User: How does a small binder grip a helical surface that mixes hydrophobic side chains with serine hydroxyls and charges of both signs? The target is Enterocin A Immunity from Streptococcus, and the binder is a 66-residue minibinder with two helices.

Target sequence: MTGLKWFAGGKERRKQAVAIIDEVIETIGDKPDYADLKQVLHSYRTELADSRSATPYILSRMSLEISEVVRKDQLTLSPFIEERMAELRKLLAIRYGY

Starting binder: SDEDNMSEGEIRAFIRVLRQQIRRVKELLRRLYAAGDPKNASAIRYLEGALVDLQIYLARLIAKLQ

Predicted structure:
């Protein structure tokens, strides 16, 4: 999935980002150690869904805030969550819509 | 796409934001490497990937100014 080229513009990148965020949130569930990460993900999901600013700008800010939460809370991410987060992070660099 | 519709001024402003973000990621990584704490493994992996992806996007924006 990550690195695959398919027809999409910023709109499709945004939809894919939201889908990945939802998958991570669902996987985290109500685990208390992940509450801060979940909150950040919800906040950026809303911003992406509402198209509040340019999608690359939202994704770049999200990448930094996610990394700070993971560091601050010393989170250990399962391989599944790490893979999903890696796909989310890479959406910033992938060019859709060729 | 959103980046295709950015004015030159918007591109230059975002370049400044990306450079600042890259600097912060590099500083965080430096501190985590120095700490050597295995509890930070996920944070390090995420930051290393974020750094690469931010640098790729920065290069793309710089190229748009050519």
């Amino acid at each position: 999935m990550t690195g695959l080229k398919w027809f999409a513009g910023g709109k499709e990148r945004r939809k894919q980002a939201v889908a990945i965020i939802d998958e991570v949130i669902e996987t985290i569930g109500d685990k208390p150690d992940y509450a801060d990460l979940k909150q950040v993900l919800h906040s950026y999901r809303t911003e992406l869904a509402d198209s509040r600013s340019a999608t690359p700008y939202i994704l770049s800010r999200m990448s930094l805030e996610i990394s700070e939460v993971v560091r601050k809370d010393q989170l250990t991410l399962s391989p599944f969550i790490e893979e999903r987060m890696a796909e989310l992070r890479k959406l910033l660099a992938i060019r859709y819509g060729y | 796409s959103d980046e295709d519709n950015m004015s030159e001024g918007e591109i230059r402003a975002f370049i400044r934001v990306l450079r600042q973000q890259i600097r912060r990621v590099k500083e965080l990584l430096r501190r985590l490497y120095a700490a050597g704490d295995p509890k930070n493994a996920s944070a390090i992996r995420y930051l290393e990937g974020a750094l690469v992806d931010l640098q790729i996007y920065l290069a793309r924006l710089i190229a748009k100014l050519q």

Advisor: It has to cover the nonpolar patches while offering partners to the polar groups it shields from water. All structures and binding effects here are computed, not measured. Each step is compared with the parent, the best design up to that point.

User: Explain what A43→E, in the binder's second helix, does to binding.

Advisor: It impairs predicted binding, so the starting design remains the parent. Alanine sits against target V70 and R71. The glutamate variant cannot be placed reliably, so its contacts are unknown, but a larger, charged side chain plausibly fits poorly beside the valine.

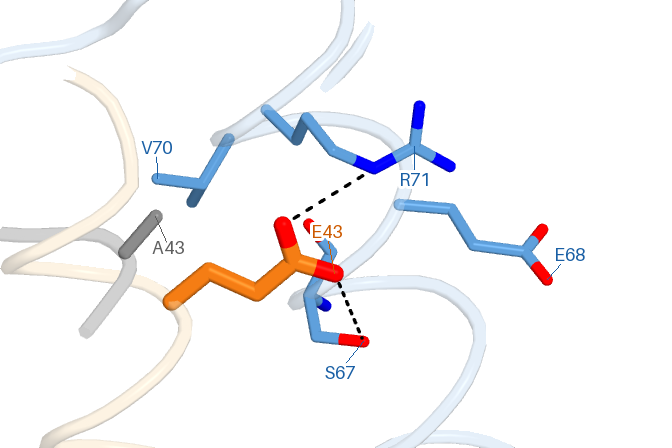
A43→E beside target S67, E68, V70 and R71, with the old side chain in gray, the new in orange and target residues in blue. In every panel, a dashed line is a polar contact in that particular model; the text goes by what most predictions agree on, which may be fewer bonds.

User: Does R31→E, in the first helix, improve binding, or is it a liability?

Advisor: It greatly improves predicted binding, and this variant becomes the parent. Arginine has no stable target contact, whereas glutamate forms a salt bridge with target R71. Binder L28 also gains contact with target S67, though some packing is lost, including binder V17 against target Y57. Opposite charges meeting at target R71 probably account for the gain.

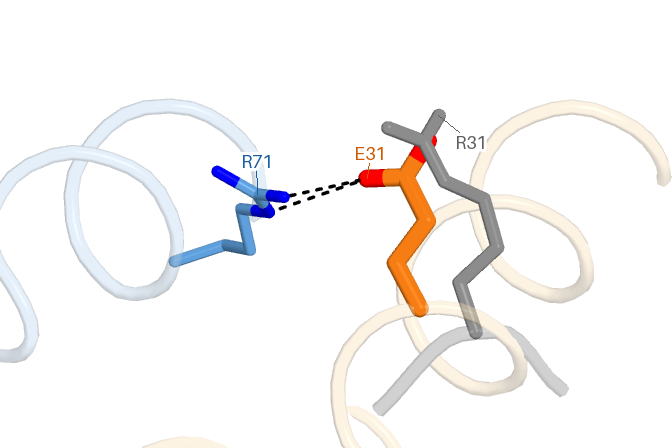
R31→E with target R71.

User: Should I expect V25→E, in the same helix, to boost binding?

Advisor: No, expect no change, and the parent keeps valine. It only grazes target L64 and S67, while glutamate rests against L64 and hydrogen-bonds to S67. The cost of stripping water from a carboxylate may cancel what that bond earns.

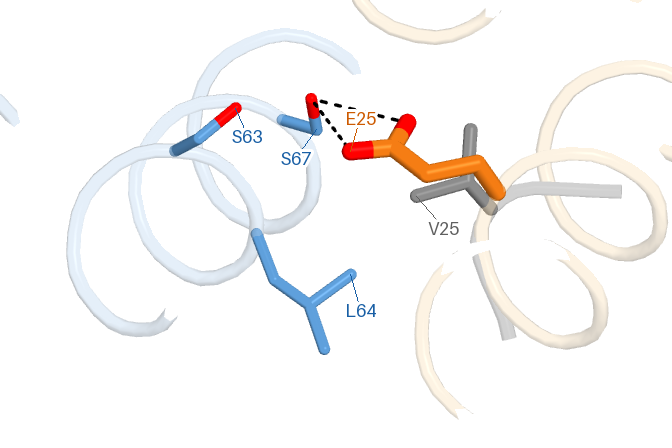
V25→E near target S63, L64 and S67.

User: What is the expected affinity change for R24→I, next door?

Advisor: A predicted decrease, so arginine stays. It lies along target L64 and E68 and forms a salt bridge with E68; isoleucine retains only the L64 contact. The bridge from binder E31 to target R71 also disappears, as does binder L28's packing against target S67 and E68. The harm may therefore lie in how isoleucine disturbs its neighbors.

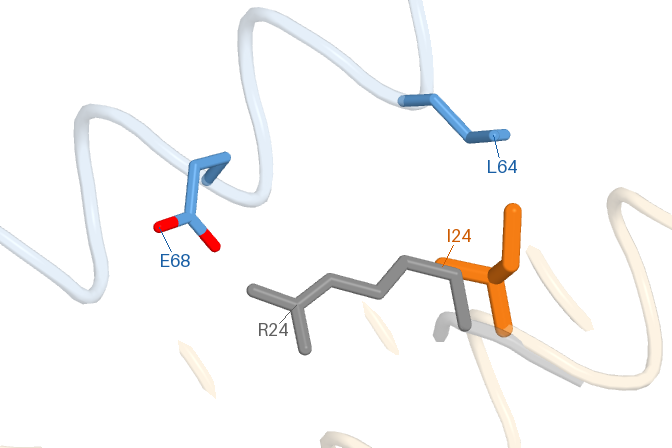
R24→I beside target L64 and E68.

User: Explain what L54→K, in the second helix, does to binding.

Advisor: It enhances modelled binding and is carried forward with E31. Leucine simply leans on target S60. Lysine hydrogen-bonds to the backbone of S60 and to target S63, which suggests that this polar patch suits a long side chain ending in a donor.

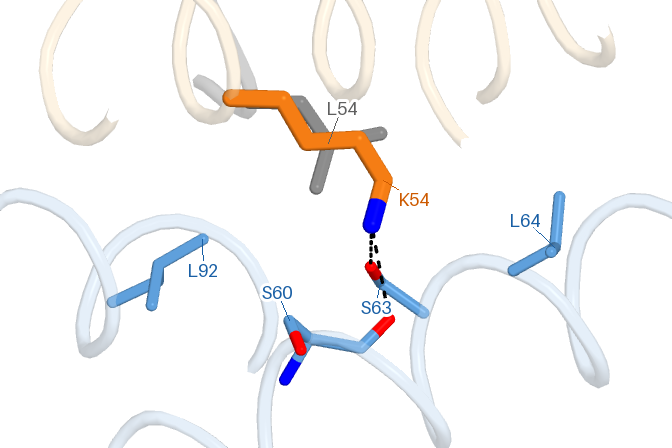
L54→K among target S60, S63, L64 and L92.

User: Is K64→H, near the end of that helix, an improvement or a liability?

Advisor: Neither; it's predicted to be neutral, and the parent stands. Neither lysine nor histidine holds a lasting contact with the target here, so there seems little to gain or lose.

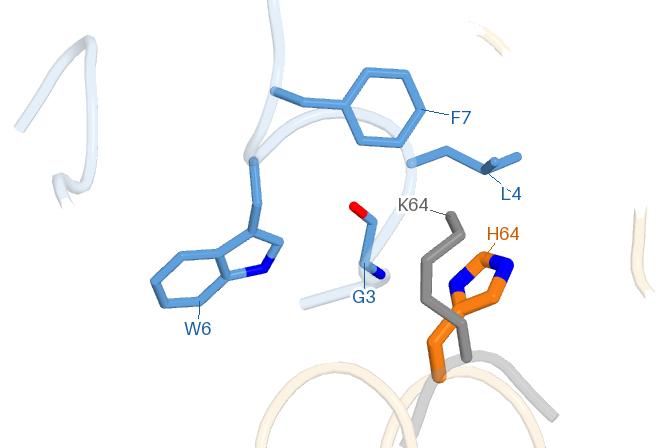
K64→H with target G3, L4, W6 and F7.

User: Should I expect a boost from K54→A?

Advisor: No, expect a steep decline, so lysine stays. Alanine loses the hydrogen bonds to target S60 and S63 and makes no persistent contact in their place. Taken with the leucine result, this suggests that the position rewards both reach and a polar tip, and a methyl group offers neither.

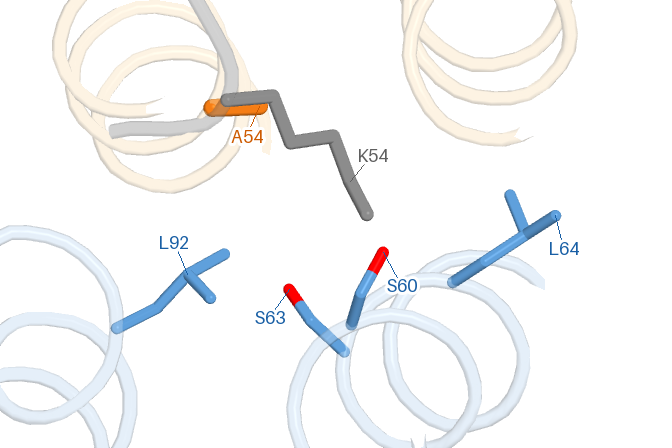
K54→A among target S60, S63, L64 and L92.

User: What affinity change is expected for Y46→M, in the second helix?

Advisor: None to speak of is predicted, and tyrosine is retained. Its ring lies against target I66, S67, M85 and R89. Methionine keeps I66 and M85 and trades the others for target V70 and L77. A flexible hydrophobic chain apparently covers this patch about as well as an aromatic ring.

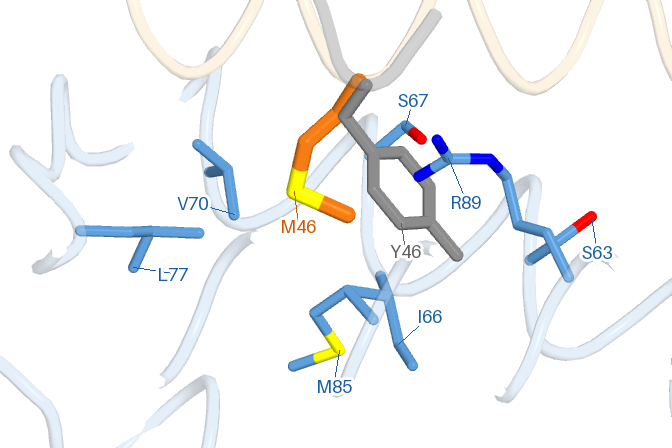
Y46→M amid target I66, S67, V70, L77, M85 and R89.

User: Explain the effect of D2→Q, in the binder's N-terminal loop.

Advisor: It leaves predicted binding unchanged and is not adopted. Aspartate only brushes target G10 and T55, and glutamine finds no regular partner. Removing such a loosely engaged charge seems to cost little.

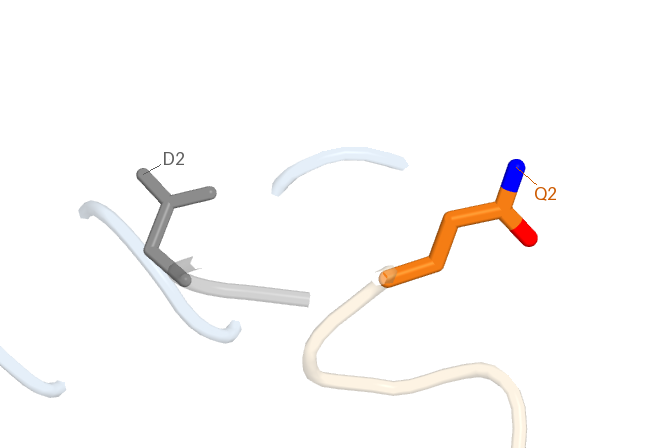
D2→Q, with the old binder laid onto the new pose and no target residue near enough to draw.

User: Does D4→M, in the same loop, help binding or hurt it?

Advisor: Neither; the prediction is neutral, so aspartate stays. In the parent it skims target F7 and R13, while methionine settles against target W6. Sulfur and aromatic rings generally pair well, but a contact from a presumably mobile loop may add little.

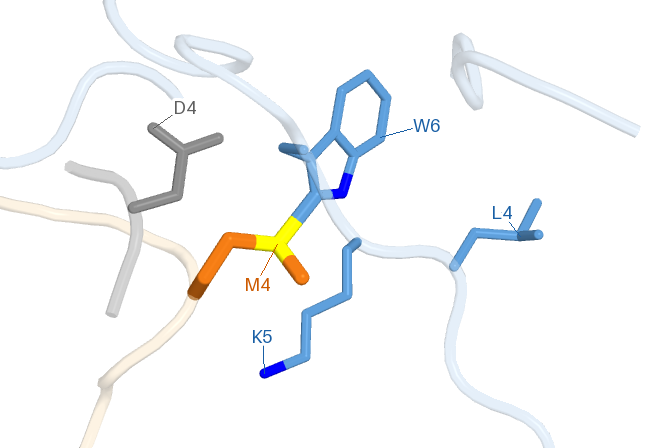
D4→M near target L4, K5 and W6, with the old binder overlaid on the new pose.

User: Should I expect D4→P to boost binding?

Advisor: No, expect no change, and the parent remains. Proline also replaces aspartate's faint contacts with packing against target W6. An acid, a flexible hydrophobe and a rigid ring fare alike here, suggesting that the interface depends little on this position.

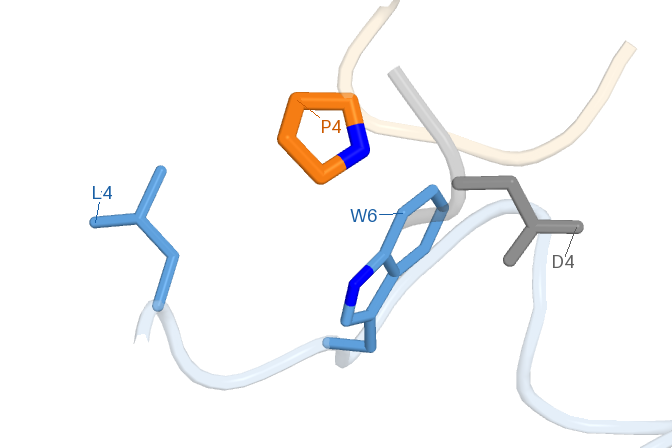
D4→P near target L4 and W6, with the old binder overlaid on the new pose.

User: What is the expected affinity change for Q66→G, at the binder's C-terminus?

Advisor: Essentially none is predicted, and glutamine stays. Neither residue engages the target consistently, which probably explains why the side chain is dispensable.

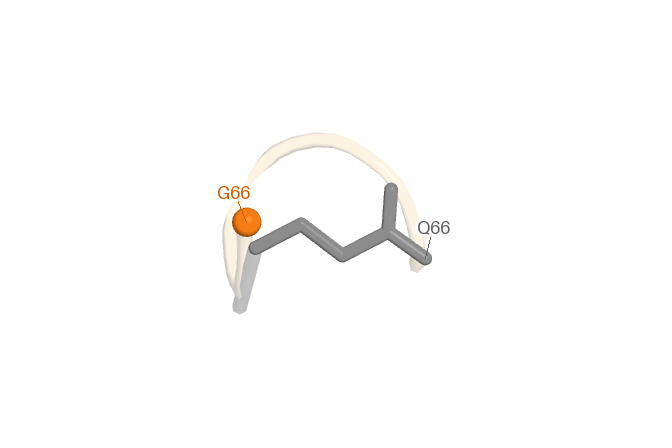
Q66→G, with no target residue close enough to show.

User: Explain what R24→A, back in the first helix, does to binding.

Advisor: It leaves modelled binding about the same, so the parent is kept. Alanine gives up the packing against target L64 and the salt bridge with E68, but also removes a positive charge near target R71, and these effects may offset each other. Losing the bridge alone is thus a doubtful explanation for isoleucine's decline, although that step uses a different parent.

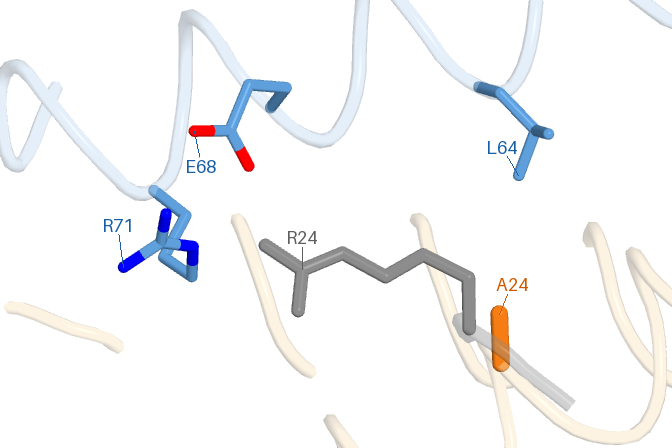
R24→A beside target L64, E68 and R71.

User: Does Y57→Q, in the binder's second helix, improve binding, or is it a liability?

Advisor: It's a predicted liability, and tyrosine stays. The ring spans target P56 and L92. Glutamine still touches L92 and hydrogen-bonds to its backbone, but loses P56. Other contacts shift too, with binder G49 losing its backbone hydrogen bond to target R89. The new polar bond seems a poor substitute for a broad aromatic surface.

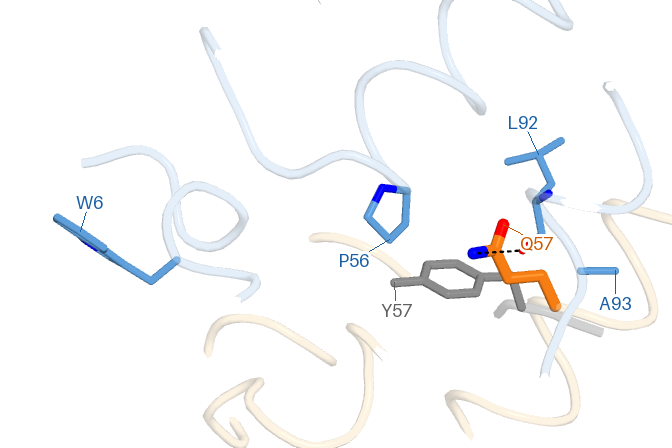
Y57→Q with target W6, P56, L92 and A93.

User: Should I expect tighter binding from E3→D, in the N-terminal loop?

Advisor: No, expect much the same binding, and the mutation is set aside. The parent's glutamate makes only glancing contact with target R14 and A54, while aspartate forms a salt bridge with target R13. Competition from water may leave such an ion pair worth little.

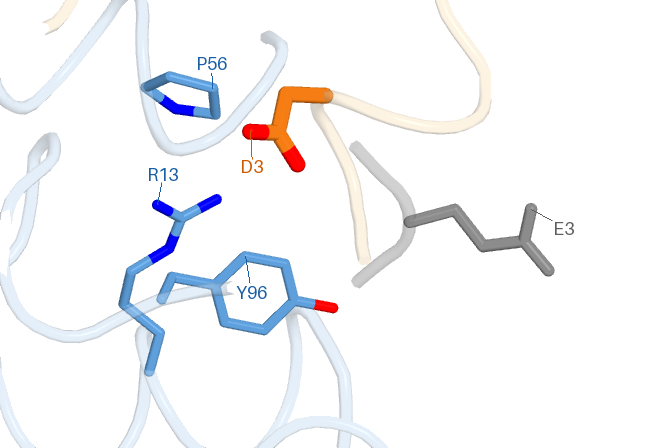
E3→D near target R13, P56 and Y96, with the old binder superimposed on the new pose.

User: How is affinity expected to change with M6→L, further along that loop?

Advisor: No appreciable change is predicted, so methionine remains. It has no settled target contact, and leucine only just reaches target A54. Binder Q21 loses its hydrogen bond to target S60, and the contacts do not explain why that carries no evident cost.

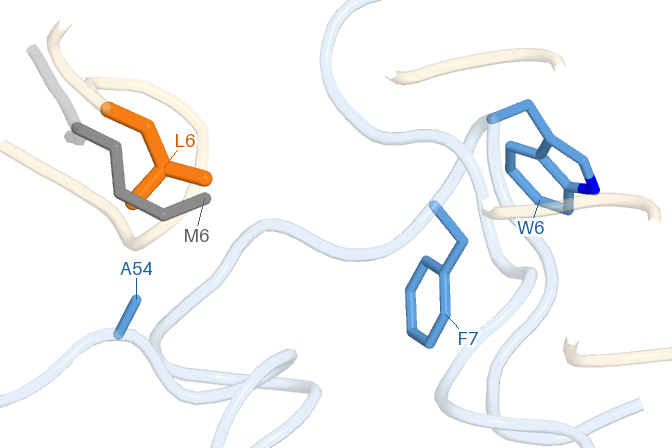
M6→L with target W6, F7 and A54.

User: Explain what D2→E does to binding.

Advisor: It leaves predicted binding unchanged, and the parent keeps aspartate. Where aspartate lightly touches target G10 and T55, the longer glutamate nestles against G10, T55 and P56, hydrogen-bonds to T55's backbone and side chain, and forms a salt bridge with target R13. These contacts alone do not explain a neutral result; the cost of ordering the loop might absorb their benefit.

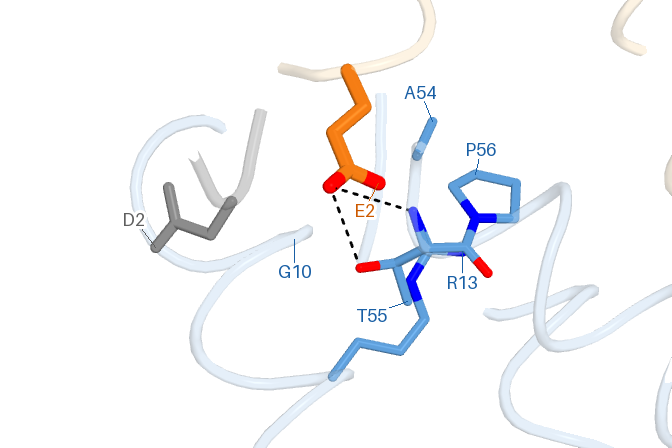
D2→E near target G10, R13, A54, T55 and P56, with the old binder laid onto the new pose.

User: Does L47→S, in the second helix, improve binding, or is it a liability?

Advisor: It improves predicted binding, and this variant becomes the parent. Leucine presses against target S67, whereas serine hydrogen-bonds to it. Binder L28 also regains contact with S67, and binder S42 gains a hydrogen bond to target E82. A small hydroxyl side chain plausibly matches the target's serine while letting nearby residues settle.

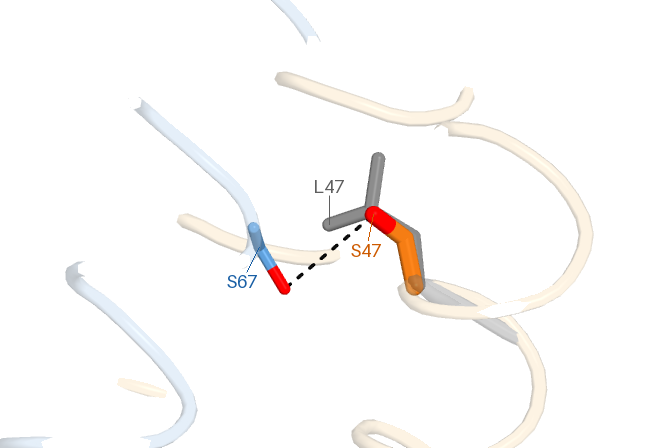
L47→S with target S67.

User: Which design is best overall?

Advisor: The one carrying R31→E/L47→S/L54→K. It is predicted to bind far better than the starting design, and its interface is modelled with confidence.

Final binder: SDEDNMSEGEIRAFIRVLRQQIRRVKELLRELYAAGDPKNASAIRYSEGALVDKQIYLARLIAKLQ

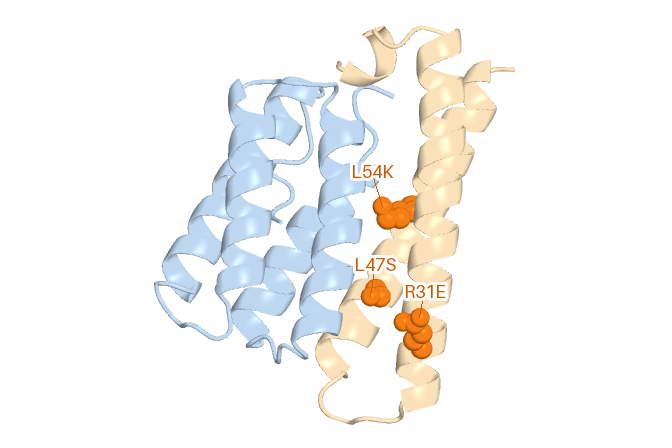
The whole final complex, with the target in pale blue, the binder in pale orange and the side chains from R31→E/L47→S/L54→K as orange spheres.

User: What does this target want from a binder?

Advisor: The predictions favor well-placed polar partners on the binder's helices: an acid at 31 facing target R71, a small hydroxyl at 47 for target S67, and a long hydrogen-bond donor at 54 reaching target S60 and S63. They also favor an aromatic ring at binder position 57, across target P56 and L92. At binder position 46, either tyrosine or methionine covers target I66 and M85.

They disfavor glutamate in place of the binder's small A43, isoleucine at 24, alanine at 54 and glutamine at 57. The mutations near either end of the binder make little predicted difference, even when they add contacts. The predicted gains come from matching charge, reach and hydrogen bonding along the helical face.